The target is a DUF1018 domain-containing protein from Parabacteroides: MTTKKRTYKSRNTGLFYGYLKRIPGYDPAEVETIKGGVIESFLIGKYGVAHGRRVGLSSLTDAEYNELLADLKRQVNVATDTDRLKAELNEKAVRKDWYHRIFKQLSRIGVSTNNGYDDVNRHIRGLPISRGRVLPAISLDELPELFKAICSYCDNILKKQRKEQAIAERN

The starting binder is a nanobody: QLQLVESGGGLVQAGGSMRLSCAASGSIRNYKMGWHRQAPGKQRELVAAILLILTYYDDSVKGRFTISRDNTKNTVYLQMNSLKVEDTAVYYCARHDVKGGPVKDYWGQGTQVTVSS

Here is the predicted structure of the unmutated complex.
């Protein structure tokens, strides 16, 4: 049995609460319930039981606290990485969907992606909403309004082309 | 009073899969929820627990079992894959009310899981 030495200063409980607050879905109004569940889960994982022990940071030895902190850090980091990856995949999928809609509209006026995005970008740069940017530089939040602008742009070009063709046929 | 009702148990062949459900009559969102099991002649043991997105598993089920929850349905799930005969037990759902004082647990009635070879 290792005798606990005097705790120098105090352990940094701020790190524990820092990780606790990073748990996705964390509710600050329920901090004591969440804290208690985290500590109890640690104690059960380590000793097989937690009943009969006070479930609080002050009831842990320094070794137990450090192990708790490492376990919490590990799980929060994994959860945060998983959430980030899901958000990145969702963002990529949503962006791809908007690109397909945009490309379909531009194809109505003869714009192709066969040689990459150069032709698409030439048309997009001319729209006020783009502010001179190319398609990859336009934020996800702006794509719906860009799509509306492209729909109007393509409609106007087709209207102008039909009018120009009618004039040419008179002659 | 909070009520927990397990369902989804039954007979399954070794190597098979099964999903248990636990419907709660009240909120589970901020509470630790657990699945425990008791085999004949053995003590009840924690199998898995979930608190928010944090999960904990007994070593004997890691990689095979997955605990999850749906807060809008107040329901907790246990997905059990690659089942073994030794997984045969009555499975209990629990809500563990832990707030820095004495732990108060709410238990379901249990659902039998039988894994045949």
């Amino acid at each position: 049995m290792t005798t606990k030495k005097r705790t120098y200063k105090s352990r940094n409980t701020g790190l524990f609460y820092g990780y606790l607050k990073r748990i996705p879905g964390y509710d600050p109004a329920e901090v004591e319930t969440i804290k208690g569940g985290v500590i109890e889960s640690f104690l059960i994982g380590k000793y097989g039981v937690a009943h009969g022990r006070r479930v609080g940071l002050s009831s842990l030895t320094d070794a137990e606290y450090n192990e708790l902190l490492a376990d919490l850090k590990r799980q929060v980091n994994v959860a945060t990485d998983t959430d980030r990856l899901k958000a990145e995949l969702n963002e990529k999928a949503v962006r791809k969907d908007w690109y397909h809609r945009i490309f379909k509209q531009l194809s109505r006026i003869g714009v192709s992606t066969n040689n990459g995005y150069d032709d698409v970008n030439r048309h997009i740069r001319g729209l006020p909403i783009s502010r001179g940017r190319v398609l990859p530089a336009i934020s996800l939040d702006e794509l719906p309004e860009l799509f509306k602008a492209i729909c109007s742009y393509c409609d106007n070009i087709l209207k102008k082309q039909r009018k120009e063709q009618a004039i040419a046929e008179r002659n | 009073q909070l009520q927990l009702v397990e369902s989804g148990g039954g007979l399954v062949q070794a190597g098979g899969s099964m999903r248990l459900s636990c419907a709660a009559s009240g909120s589970i969102r901020n509470y630790k929820m657990g699945w425990h099991r008791q085999a004949p002649g053995k003590q009840r043991e924690l199998v898995a627990a979930i608190l928010l997105i944090l999960t904990y598993y007994d070593d004997s089920v890691k990689g095979r079992f997955t605990i999850s929850r749906d807060n809008t349905k107040n329901t907790v799930y246990l997905q059990m894959n690659s089942l073994k005969v030794e997984d045969t037990a009555v499975y209990y759902c629990a809500r563990h009310d832990v707030k820095g004082g004495p732990v108060k647990d709410y238990w379901g009635q249990g659902t039998q899981v039988t894994v045949s070879s």

The site is mostly helical. It includes target residues T33 to G45, a second stretch around Q75, and loops carrying I23 to E30 and V49 to V55. Numbering is sequential along each chain, without an antibody scheme. All structures here are computed, and the effect of each mutation is calculated from the interface rather than measured.

Problem: The starting nanobody is our first reference. In its CDR2 loop, T55 makes a backbone hydrogen bond to target Q75. What does T55N do?

Solution: It is predicted to weaken binding. The design has no reliable placement on the target, so the cause is unclear.

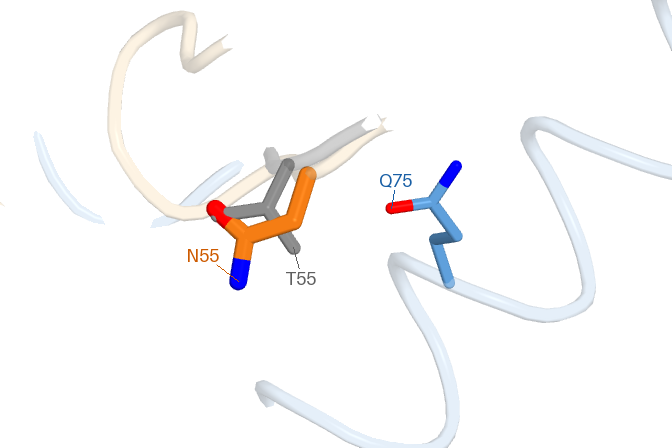
T55N beside target Q75, with the old side chain gray, the new one orange and target residues blue. Only one of the repeated predictions is pictured each time, with dashes for its possible hydrogen bonds; the text goes by what most predictions agree on, which may be fewer bonds.

Problem: Binder H96, in CDR3, only grazes target E40. How does H96D fare?

Solution: The modelled interaction gets weaker. The geometry is uncertain, but aspartate may repel the similarly charged E40.

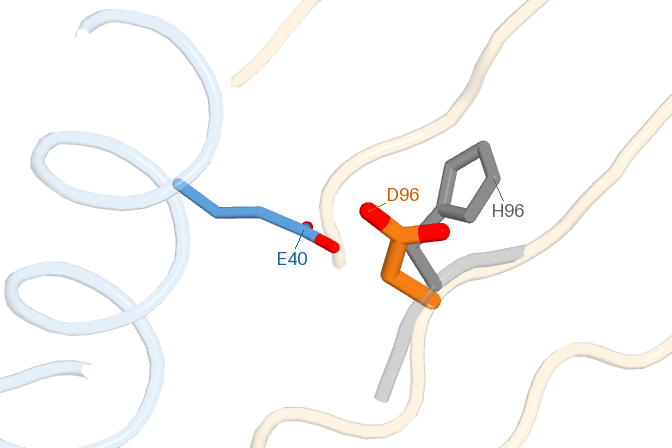
H96D laid onto the earlier pose, near target E40.

Problem: In CDR1, N30 rests against target E30. What follows from N30Y?

Solution: This design is predicted to bind more tightly and becomes the reference. Tyrosine hydrogen-bonds to target D27 and touches E30, I34 and D141. That wider reach probably outweighs the loss of two hydrogen bonds, from binder R29 to target G25 and from binder T55 to target Q75.

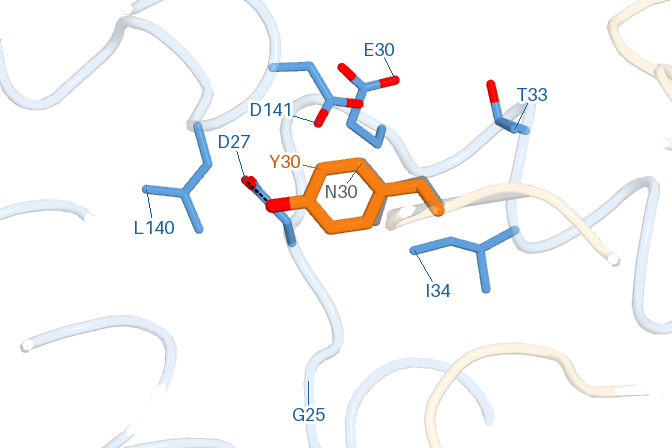
N30Y near target D27, E30, I34 and D141, with the old binder laid onto the new pose.

Problem: Binder Y30 now spans target D27, E30, I34 and D141. What about another aromatic, Y30W?

Solution: Predicted binding falls sharply, and no clear pose emerges. Tryptophan may be too bulky, and it lacks tyrosine's hydroxyl.

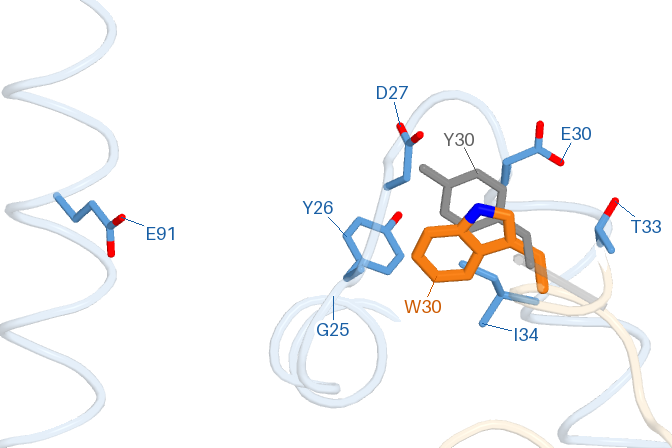
Y30W among target D27, E30 and I34.

Problem: L54 in CDR2 lies against target I23 and Q75. What is the effect of L54V?

Solution: The mutation is predicted to be strongly deleterious. There is no dependable structure to inspect, but valine may be too short to bridge those residues.

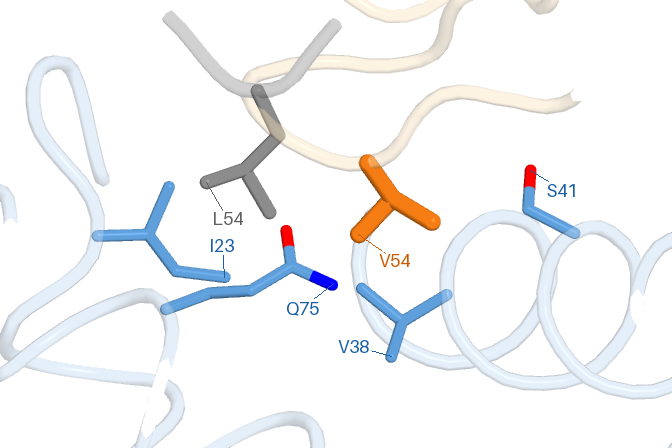
L54V with target I23, V38 and Q75.

Problem: Nearby, binder Y56 contacts target S41 and Q75. How does Y56P compare?

Solution: It is predicted to bind far more weakly, and its placement is uncertain. Proline removes the aromatic ring and a backbone NH, which could cost both packing and local shape.

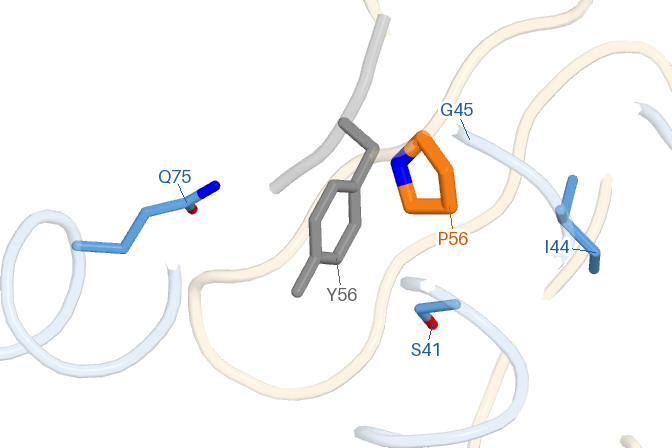
Y56P with target S41, I44 and Q75.

Problem: In the reference, CDR1 residue R29 hydrogen-bonds to target N90 and touches L140. What happens with R29T?

Solution: The change is predicted to diminish binding. Threonine makes no lasting contact, presumably because it lacks arginine's reach.

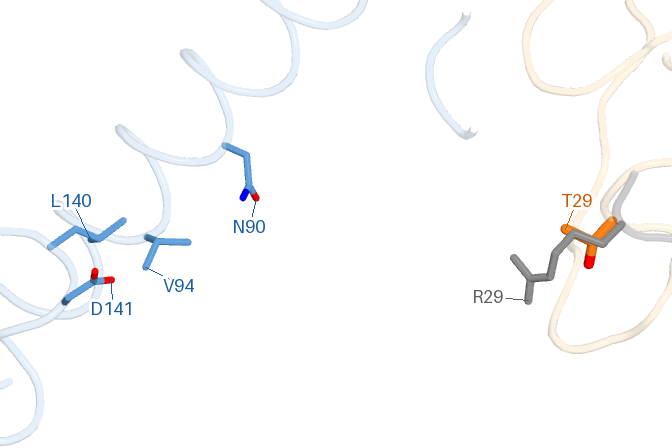
R29T with target N90 and L140.

Problem: Y31, also in CDR1, leans on target T33. What does Y31E do?

Solution: The modelled interaction gets much weaker, with no trustworthy pose. Trading a ring for a negative charge may be a poor fit for this acidic part of the target.

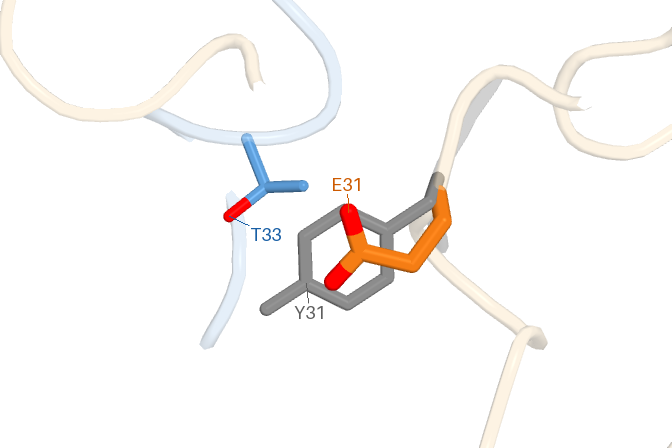
Y31E laid onto the earlier pose, beside target T33.

Problem: Binder Y30 offers a hydrogen bond to target D27 and packing that extends to I34. How does Y30Q fare?

Solution: It is predicted to weaken binding greatly. Glutamine touches target E30 and hydrogen-bonds to the G25 backbone, and the original hydrogen bonds of binder R29 and T55 return. These apparently cannot replace tyrosine's contacts with target D27, I34 and D141.

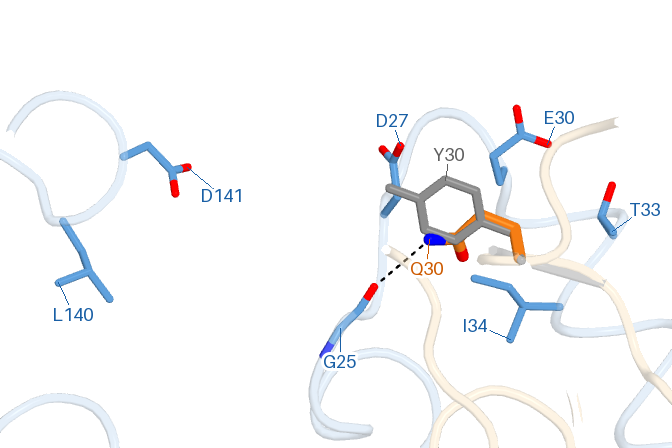
Y30Q among target G25, D27, E30 and I34.

Problem: K32 in CDR1 forms a salt bridge with target E40 and a hydrogen bond with S41. What comes of K32L?

Solution: It is predicted to boost binding substantially, and joins N30Y in the reference. Leucine fits against target G37, E40 and S41. Elsewhere, binder L54 reaches target L72, binder H96 meets target I44, and binder T55 regains its bond to target Q75. Burying lysine's charge may have cost more than its polar contacts repaid.

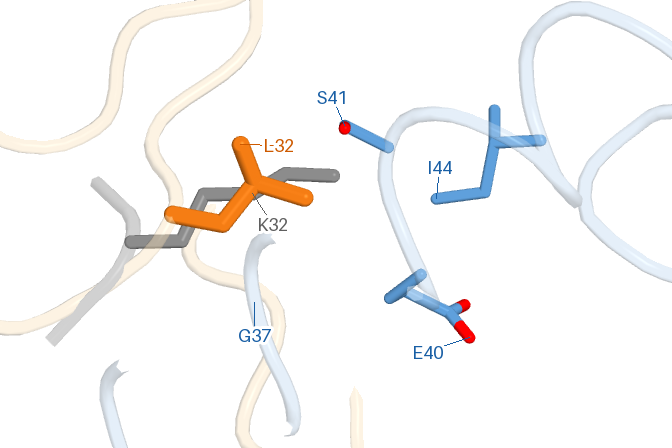
K32L against target G37, E40, S41 and I44.

Problem: L51 in CDR2 covers target I34, G37 and V38. What about L51F?

Solution: The mutation is predicted to be neutral, so the reference keeps leucine. Phenylalanine covers the same residues. Gains elsewhere, such as binder L54 touching target V38, may offset losses that include the bond from binder Y30 to target D27.

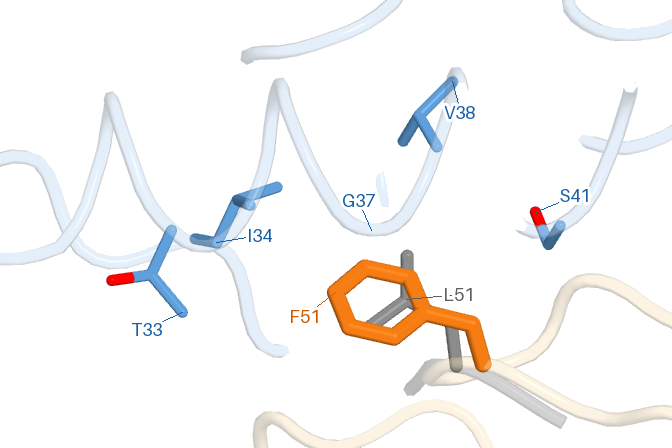
L51F against target I34, G37 and V38.

Problem: Its neighbor L52 sits against target I23, G25 and I34. What is the effect of L52S?

Solution: This design is predicted to bind much more weakly. Serine hydrogen-bonds to the backbone of target P24, but leucine's packing is gone and binder I53 loses target I23. One polar contact seems a poor substitute for covering a hydrophobic patch.

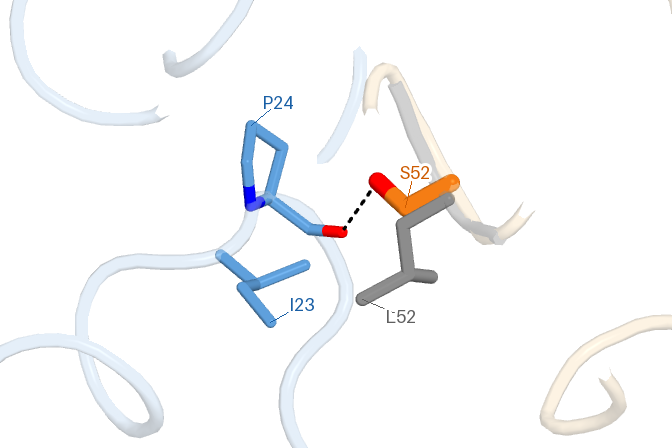
L52S near target I23 and P24, with the old binder laid onto the new pose.

Problem: Binder Y30 contacts two target acids, D27 and E30, along with I34. What does Y30R do?

Solution: It is predicted to diminish binding. Arginine forms a salt bridge with target E30 and touches T33, but gives up D27 and I34. Tyrosine's particular fit probably matters more than complementary charge.

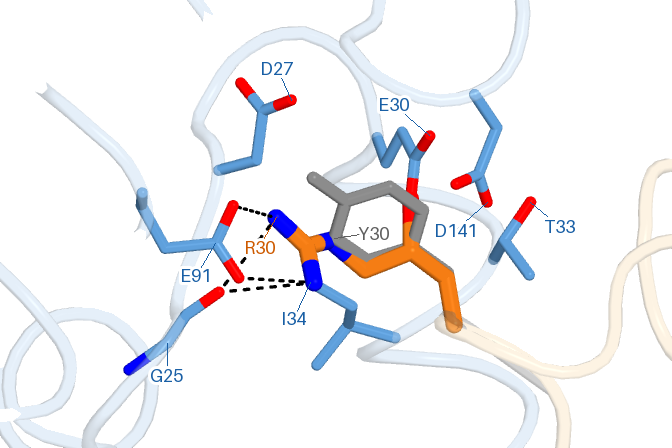
Y30R near target D27, E30, T33 and I34, with the old binder laid onto the new pose.

Problem: P102 in CDR3 has no consistent contact with the target. What happens with P102E?

Solution: The modelled interaction gets stronger, and the mutation enters the reference. Glutamate makes no consistent contact either, but binder G101 gains a backbone-to-backbone hydrogen bond with target V55, and framework H36 meets target V49. The effect looks indirect, perhaps because removing proline lets the loop adjust.

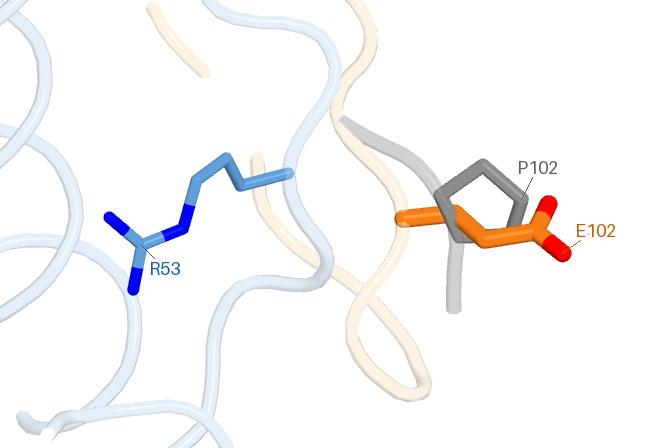
P102E with target R53.

Problem: Back in CDR2, I53 touches target I23, P24 and A79. How does I53V compare?

Solution: Predicted binding is about the same, and the reference stands. Valine retains only target P24, suggesting that the other two contacts add little.

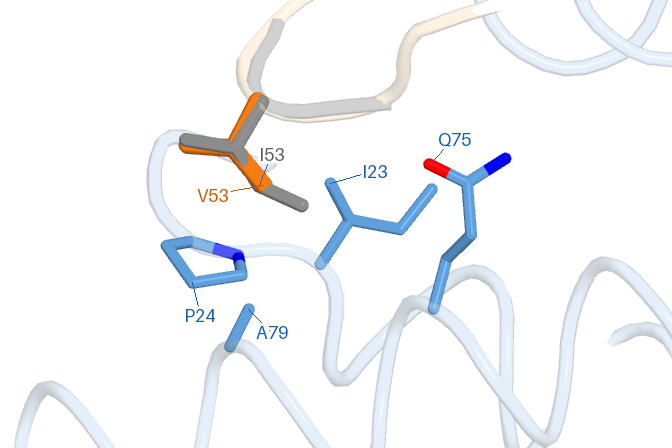
I53V with target I23, P24 and A79.

Problem: And what of I53S, which puts a polar side chain where isoleucine meets those same three residues?

Solution: This is also predicted to be neutral, so isoleucine stays. Serine likewise touches only target P24, and the position seems to need neither bulk nor hydrophobicity.

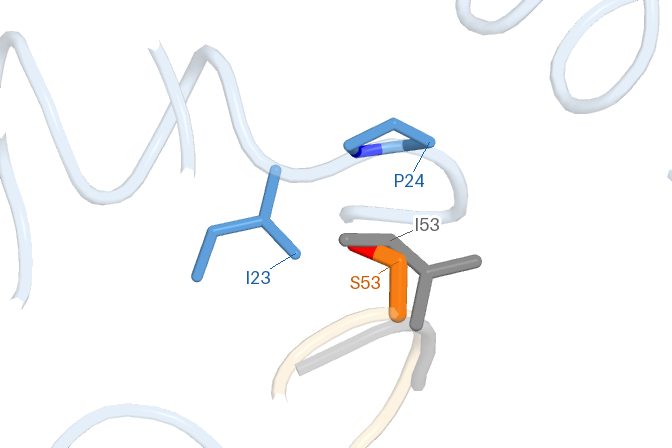
I53S near target I23 and P24, with the old binder laid onto the new pose.

Problem: Binder L32 lies along target G37, E40 and S41. What follows from L32P?

Solution: The modelled interaction is essentially unchanged, and leucine is retained. Proline touches only target G37, while binder L51 loses target I34. This suggests that K32L owed more to removing lysine than to leucine's own packing.

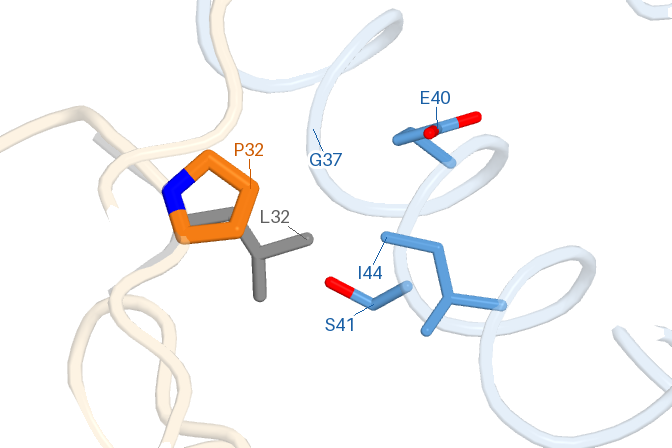
L32P with target G37, E40 and S41.

The best design overall carries N30Y, K32L and P102E, and is predicted to bind far more tightly than the start, with a confidently modelled interface: QLQLVESGGGLVQAGGSMRLSCAASGSIRYYLMGWHRQAPGKQRELVAAILLILTYYDDSVKGRFTISRDNTKNTVYLQMNSLKVEDTAVYYCARHDVKGGEVKDYWGQGTQVTVSS

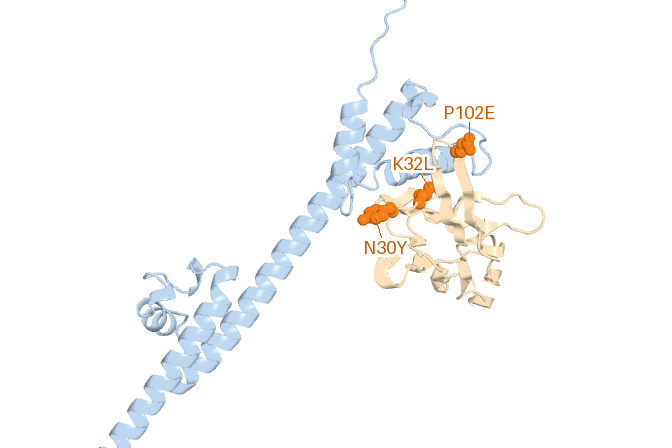
The final complex, with the target pale blue, the binder pale orange and side chains that differ from the start as orange spheres.

For this target, the predictions favor an interface carried by aromatic and hydrophobic side chains. In CDR1, they prefer tyrosine at 30, reaching target D27 and I34, and tyrosine at 31 against target T33. Binder position 32 does better with nonpolar leucine or proline than with lysine, despite the acidic target E40 beside it.

In CDR2, they favor leucines at 52 and 54 around target I23, threonine at 55, and tyrosine at 56 against target S41. There is more freedom at binder position 51, which accepts leucine or phenylalanine, and at 53, which tolerates even serine. In CDR3, glutamate is preferred to proline at 102, possibly for loop shape.

The changes to avoid, according to the predictions, are shortening binder R29, L52 or L54, placing acids at 31 or 96, putting proline at 56, and trading Y30 for a larger ring or a flexible polar side chain.